# Editing a nanobody against LpqN

The target is the lipoprotein LpqN, from Mycobacteriaceae.

Target sequence: MDDPKAPAVKIPVPAGWSTVDKDKLPDYAFEALVYGAPEFAADPPNVVALWSKLSGQVDPRKILELAPGELRNLPNYVPTNAGEAGTLGGHPSYTLGGTFVRGGATRSIAQTTIEVPAPDGLYVLQLNFDGPVAASQVLAAATDEIDRGTTITDPSSS

Starting nanobody, numbered sequentially along the chain: QVQLQESGGGLVQAGGSLRLSCAASGRPDIIPAMGWFRQAPGKEREFVAAIRLFLGITKYVDSVKGRFTISRDNSKNTVYLEMNSLKPEDTAVYYCGAAEFFLGLEFREDMVDYWGQGTQVTVSS

The two are predicted to dock like this:
Amino acid sequence: MDDPKAPAVKIPVPAGWSTVDKDKLPDYAFEALVYGAPEFAADPPNVVALWSKLSGQVDPRKILELAPGELRNLPNYVPTNAGEAGTLGGHPSYTLGGTFVRGGATRSIAQTTIEVPAPDGLYVLQLNFDGPVAASQVLAAATDEIDRGTTITDPSSS
Amino acid sequence: QVQLQESGGGLVQAGGSLRLSCAASGRPDIIPAMGWFRQAPGKEREFVAAIRLFLGITKYVDSVKGRFTISRDNSKNTVYLEMNSLKPEDTAVYYCGAAEFFLGLEFREDMVDYWGQGTQVTVSS
């Protein structure tokens, strides 16, 4: 993220995972990780970290209320958990996960959404964990480690 | 089922402006992302802009950054593309696309689940 007013975020890199070069990321992603096992080389388990800058007045409760819809409305979505409100890096968060079908294949997916207020609006971090269902244990372990180990330096807290 | 209807295309002189609209109907609640692609004569269809409908995240192809703005009106289930400072190379059929899955990777043509019929934009020099 190139905005100097944005929160600073540090994401741990679990064993067996590696970072994707910053020049290969989409504009709205600030970090991505891939799991380097040969059996998944054609479709690596991945984590994509997004920051969203929202301007104006936004009700944070509606964002955490609505963000799970990105997963729950996926084709043939089957939850592996009911979803959980919590905190990450000292900020309100919501985490859920499950499986869904895309392109005839079952995929494992999880998402953690975190809200970080800033002077110029609301910043929303999303950690998106995605991969083949055969990698579900690898993804679950990475989700746990990344959710617990991610730190956020809030620009409003200087 | 989601149906997409584009409108707002037309003929405009270079330097001019147009606003495209794409209205979603049927099941717009299952769509986290929408965007615009364009296809010039004899060219492959290319990405122009996308927006995540719940959170408002936008992305643009480099050639339109600073000139085009994608936006949404969730109360009308409609996405807009404001096109300013138009150039002859912007001439194309513009297609609205919608995806049921969009988690932080590029909004590629192969990720689009529903397409509109297209609207012609012609920029004369």

Every structure and every effect on binding described here comes from computation, not from an experiment.

## G104D

Honestly, the G104D mutant looks like a step backward in predicted binding. The binder's Gly104, in the CDR3 loop, lightly brushes a patch of the target that includes Tyr28, Val48 and Leu50. With aspartate there, no reliable complex emerges, perhaps because the loop has trouble accommodating a side chain. The starting nanobody remains the parent sequence.

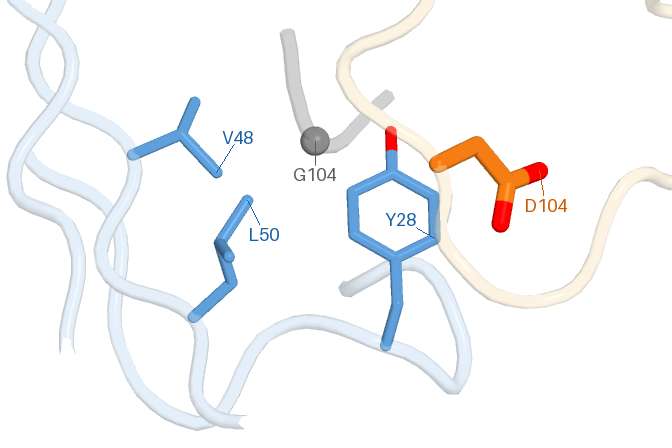
G104D, with the old residue in gray, the new side chain in orange, and target residues Tyr28, Val48 and Leu50 in blue. Dashes in these pictures mark polar contacts in a single prediction; a bond that most other predictions lack is treated as absent in the text.

## T58L

Here is the call for T58L: predicted binding is down. The binder's Thr58, in CDR2, has no consistent contact with LpqN, yet the leucine mutant cannot be placed with confidence. The contacts do not explain this loss.

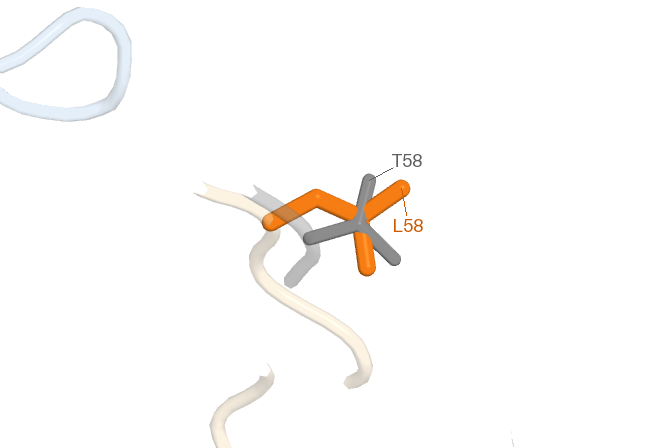
T58L, with no target residue near enough to draw.

## L55P and G104S

Against the parent sequence, the L55P and G104S mutant is predicted to bind worse. The binder's Leu55, in CDR2, rests against target Ile63, while the mutant has no dependable binding position. Proline could distort CDR2 and serine could crowd CDR3, but their effects cannot be separated.

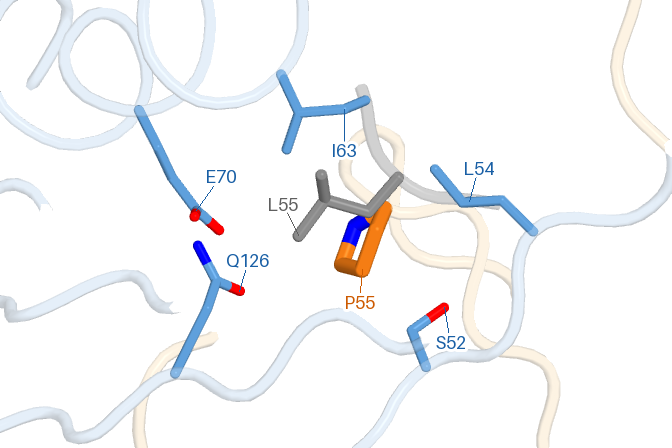
L55P near target Ser52, Leu54, Ile63, Glu70 and Gln126.

## M111D

The M111D mutant looks like a large improvement in predicted binding. In CDR3, the binder's Met111 only grazes target Arg102, whereas Asp111 makes a backbone hydrogen bond to it. A negative side chain is also a plausible partner for that positive neighbor. This mutant becomes the parent sequence.

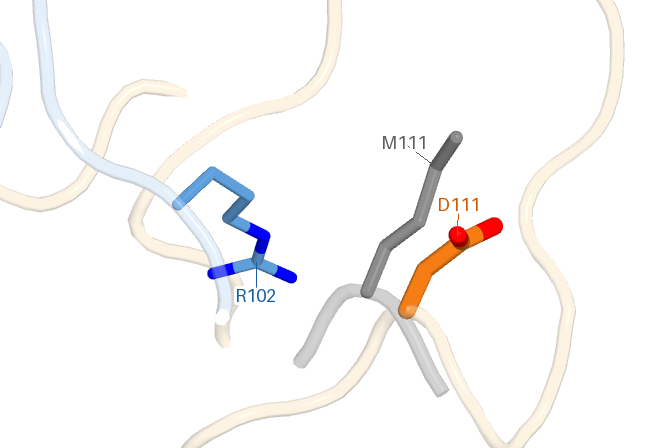
M111D beside target Arg102.

## I57V and T58K

The call for I57V with T58K is that computed binding is down. In CDR2, the binder's Ile57 lies against target Tyr28 and Ser52, and the shorter valine keeps only Tyr28. Binder Lys58 finds no lasting partner where threonine skimmed that tyrosine. Reduced packing may matter, though either edit could be responsible.

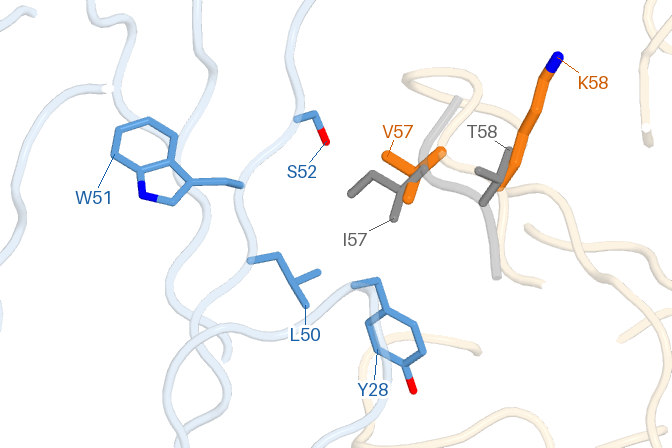
I57V and T58K near target Tyr28, Leu50, Trp51 and Ser52.

## G104Y

Compared with the parent sequence, the G104Y mutant is predicted to bind far worse. The binder's Gly104 just reaches target Tyr28, and the tyrosine mutant yields no trustworthy complex. A bulky ring may be incompatible with the way this loop settles on the surface.

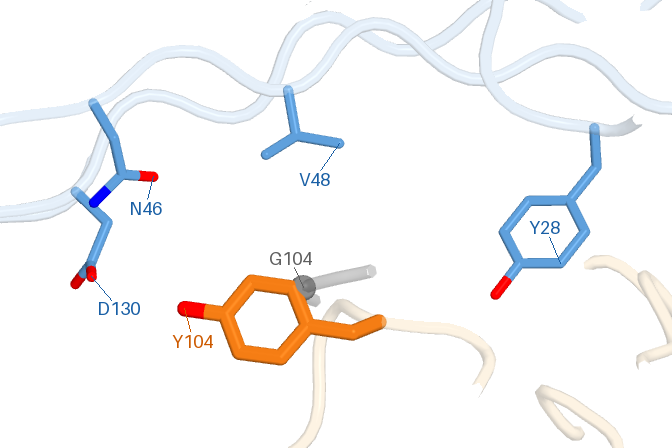
G104Y laid onto the parent's pose, with target Tyr28, Asn46, Val48 and Asp130.

## I57D and L105Q

Honestly, the I57D and L105Q mutant looks like a big step backward in the predictions. In the parent sequence, binder Ile57 touches target Tyr28 and Ser52. Binder Leu105, in CDR3, nestles among target Leu25, Pro26 and Val48 while its backbone hydrogen-bonds to Tyr28. The mutant's placement is uncertain, plausibly because both edits put water-loving groups where greasy side chains had been packed.

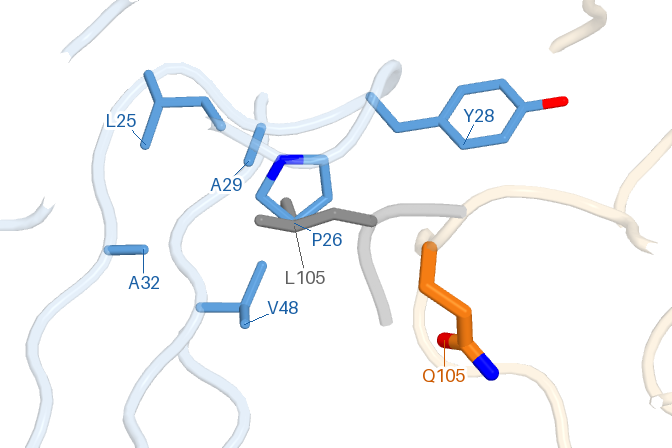
L105Q among target Leu25, Pro26, Tyr28, Ala29, Ala32 and Val48.

## R52I

Here is the call for R52I: predicted binding is sharply down. The binder's Arg52, in CDR2, forms a salt bridge with target Glu70 and a hydrogen bond to target Gln126. Isoleucine's short, uncharged side chain can supply neither, which likely explains why no convincing complex appears.

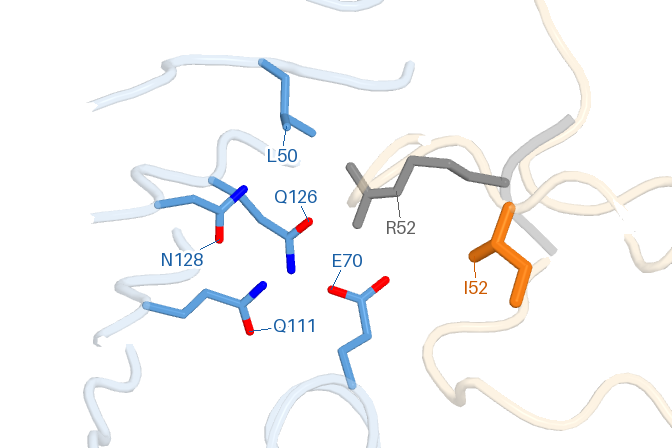
R52I near target Leu50, Glu70, Gln111, Gln126 and Asn128.

## L105W

Set against the parent sequence, the L105W mutant has far worse computed binding. The binder's Trp105 lies on target Tyr28, Leu50 and Ser52, giving up leucine's place by Leu25, Pro26 and Val48 along with the backbone hydrogen bond to Tyr28. Hydrophobicity alone seems insufficient here, since the side chain also has to fit.

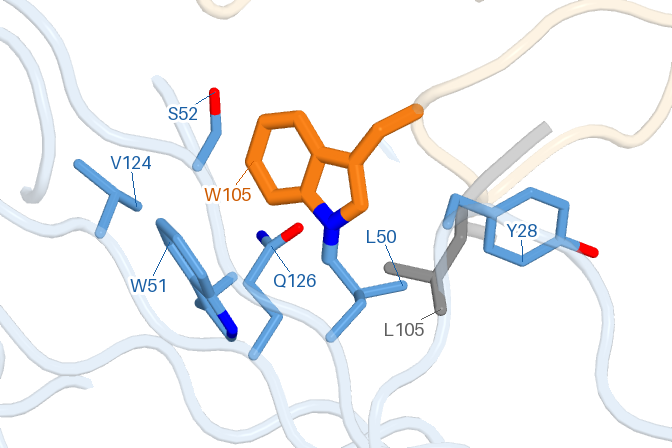
L105W, with the old binder laid onto the new pose, near target Tyr28, Leu50, Trp51 and Ser52.

## L103F

The L103F mutant looks like an improvement in modelled binding. The binder's Leu103, in CDR3, sits against target Ile109 and Asn128. Phenylalanine keeps these neighbors and also reaches Glu70 and Leu71 on a target helix, suggesting that the ring fills space leucine leaves open. The parent sequence now carries L103F and M111D.

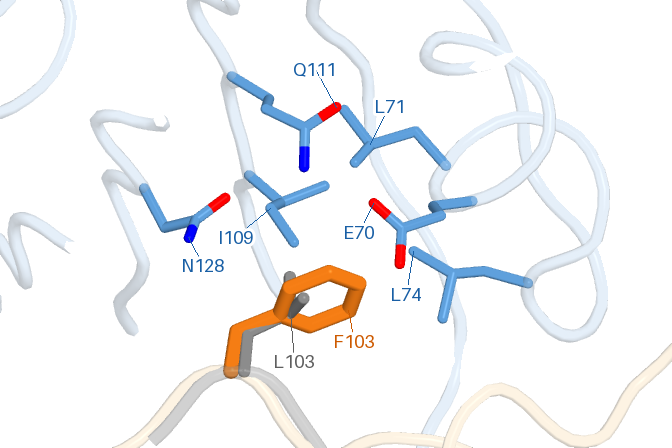
L103F among target Glu70, Leu71, Leu74, Ile109 and Asn128.

## E100R and F101Y

For E100R with F101Y, the call is that predicted binding is up. In CDR3, the binder's Arg100 leans on target Pro75, as glutamate did. Binder Tyr101 retains the ring's packing with target Leu74, Phe100 and Arg102 and adds a hydrogen bond to target Asp130. That bond is an appealing explanation, but neither edit is tested alone.

Other contacts shift too. Binder Pro32, Arg72 and Phe102 pick up target Glu70, Gln57 and Tyr28, respectively. Binder Asp29 loses its backbone bond to target Asn73, and binder Leu55 and Phe103 lose packing with target Ser52 and Ile109. Both edits join the parent sequence.

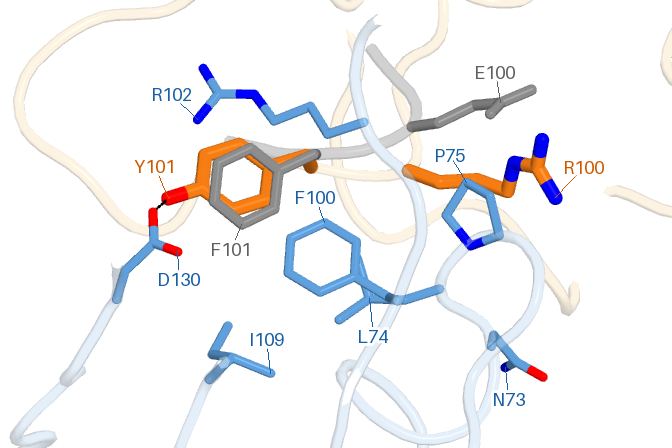
E100R and F101Y near target Leu74, Pro75, Phe100, Arg102 and Asp130.

## G104E

Next to this parent sequence, the G104E mutant is predicted to bind far worse. The binder's Gly104 now makes a backbone hydrogen bond to target Tyr28. Glutamate trades it for a salt bridge with target Arg102, but also lands near the negative charge of target Asp130. Binder Leu105 loses its own backbone bond to Tyr28, so the disturbance appears to spread along the loop.

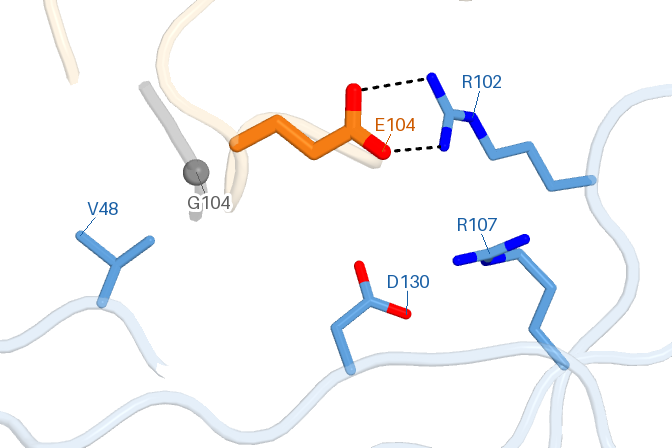
G104E near target Val48, Arg102, Arg107 and Asp130.

## Y101K and D111E

Honestly, the Y101K and D111E mutant looks like a major setback for predicted binding. In the parent sequence, binder Tyr101 lies against target Leu74, Phe100 and Arg102, and binder Asp111 now forms a salt bridge with that arginine. The mutant cannot be positioned reliably. Lysine removes the ring and may repel the arginine, while glutamate keeps the charge but lengthens its reach, so either could contribute.

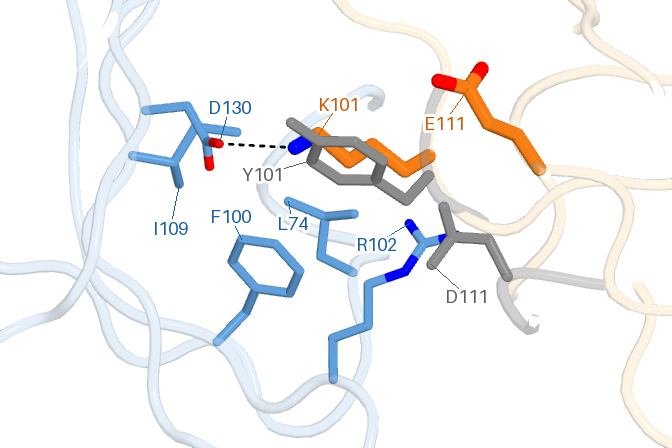
Y101K and D111E near target Leu74, Phe100, Arg102, Ile109 and Asp130.

## D111Q

Here is the call for D111Q: computed binding is far down. The binder's Gln111 makes a backbone hydrogen bond to target Arg102, but the salt bridge is gone. Gains elsewhere, including a salt bridge from binder Lys65 to target Asp27, do not compensate. Since methionine also trails aspartate, negative charge probably matters at this position.

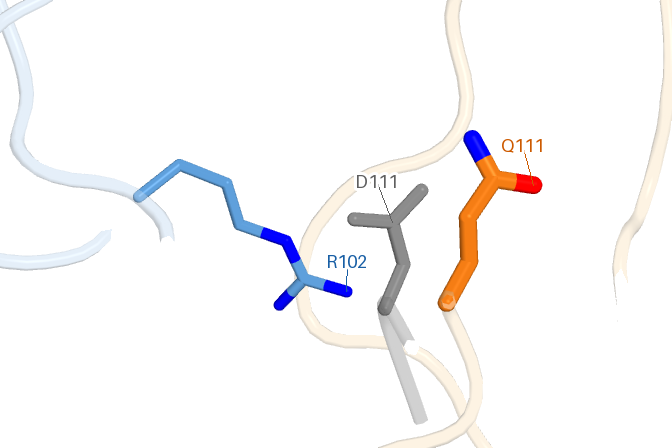
D111Q beside target Arg102.

## I30S

The I30S mutant is predicted to bind worse than the parent sequence. In CDR1, the binder's Ile30 rests on target Asn73, which the smaller serine hardly reaches. Binder Leu105 also loses packing with target Leu25 and Ala32 and its backbone bond to Tyr28, so the cost may not be purely local.

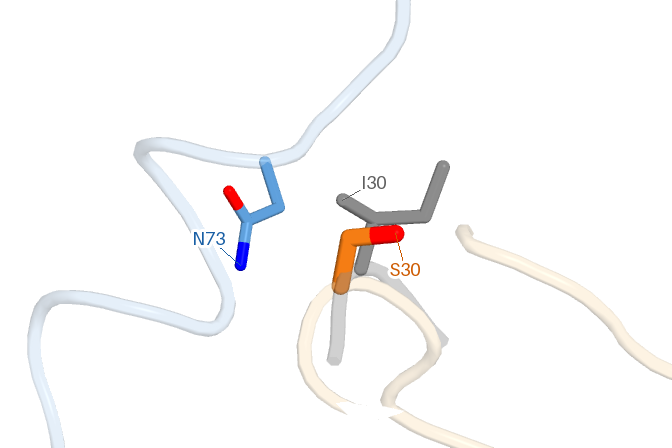
I30S beside target Asn73.

## P32N and L55G

The P32N and L55G mutant looks like a long step backward in modelled binding. In CDR1, binder Asn32 touches target Glu70, as proline did. Binder Gly55 gives up leucine's packing with target Val124 and Gln126 and its backbone bond to Ser52. Binder Phe54 takes over that packing but leaves target Val58 and Leu66. This suggests CDR2 rearranges around a gap, although P32N may share the blame.

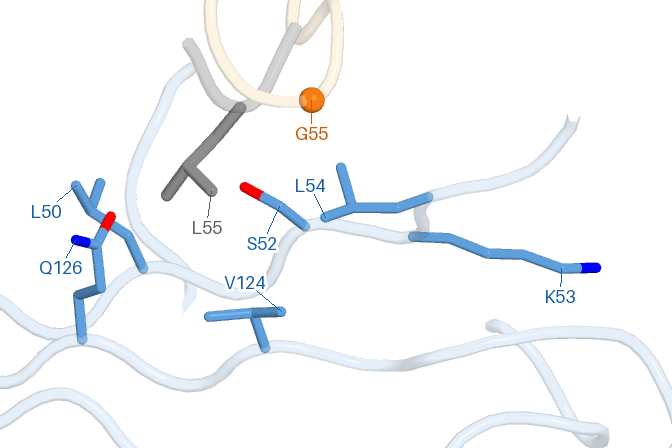
L55G near target Ser52, Leu54, Val124 and Gln126.

## G104W

The call for G104W is that predicted binding is steeply down. The binder's Trp104 keeps the backbone bond to target Tyr28 and presses against target Tyr28, Val48, Ile109, Asn128 and Asp130. However, binder Tyr101 loses its hydrogen bond to Asp130, and binder Phe102 comes off Tyr28. The large ring seems to win its contacts at its neighbors' expense.

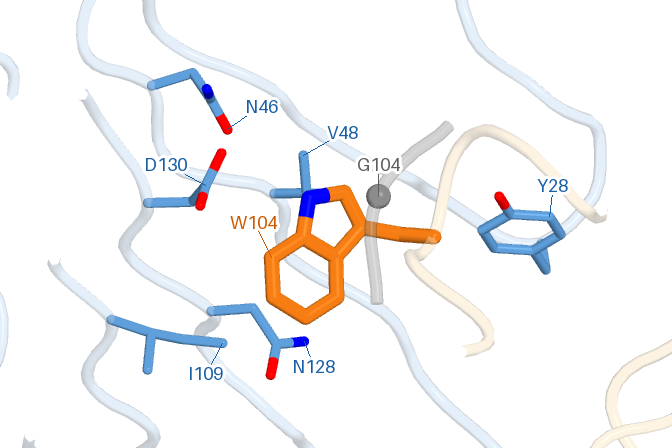
G104W among target Tyr28, Val48, Ile109, Asn128 and Asp130.

## R52L and R108F

Weighed against the parent sequence, the R52L and R108F mutant has far worse predicted binding. Replacing the binder's Arg108, in CDR3, removes a positive charge near target Arg102, which might ease repulsion. But leucine cannot reproduce binder Arg52's bonds to target Glu70 and Gln126, and no reliable complex emerges. The resemblance to R52I points toward position 52, leaving the effect of R108F unknown.

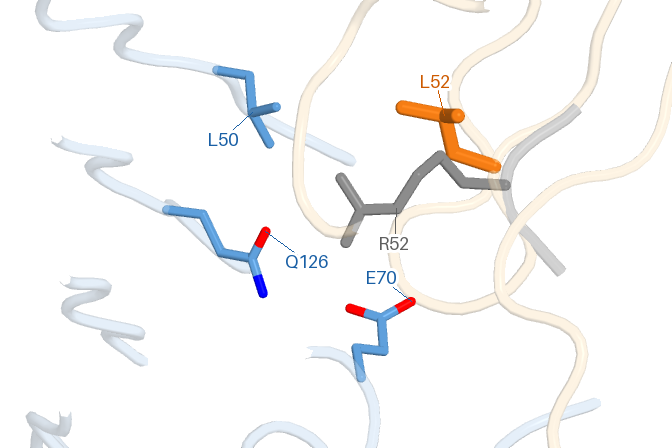
R52L laid onto the parent's pose, with target Leu50, Glu70 and Gln126.

## The resulting nanobody

The best design carries E100R, F101Y, L103F and M111D, all in CDR3. It is predicted to bind far better than the starting nanobody, and its interface is modelled with confidence.

Final sequence: QVQLQESGGGLVQAGGSLRLSCAASGRPDIIPAMGWFRQAPGKEREFVAAIRLFLGITKYVDSVKGRFTISRDNSKNTVYLEMNSLKPEDTAVYYCGAARYFFGLEFREDDVDYWGQGTQVTVSS

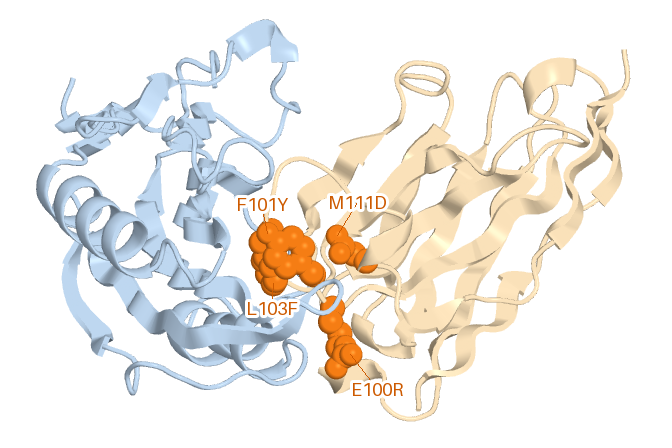
The final complex, with LpqN in pale blue, the nanobody in pale orange, and the E100R, F101Y, L103F and M111D side chains as orange spheres.

## What LpqN wants from a binder

The predictions favor complementary charges: arginine at binder position 52 for target Glu70, and aspartate at binder position 111 for target Arg102. They also favor aromatic rings in CDR3. Binder Phe103 reaches the target helix at Glu70 and Leu71, while binder Tyr101, introduced together with Arg100, combines ring packing with a hydrogen bond to target Asp130.

Hydrophobic side chains carry much of the remaining modelled interface. The binder's Phe54 lies against target Val58, Ile63 and Leu66, though it is never edited. Every mutant that replaces binder Ile30, Leu55, Ile57 or Leu105 fares worse, in several cases alongside another edit. At binder position 104 the predictions prefer glycine to everything tried, probably because it lets CDR3 lie close to target Tyr28 without displacing its neighbors.

The edits to avoid, on these predictions, are those that neutralize the salt bridges, make the packing residues smaller or more polar, or add bulk at binder positions 104 and 105. A new contact appears to help only when it outweighs what the rest of the interface gives up.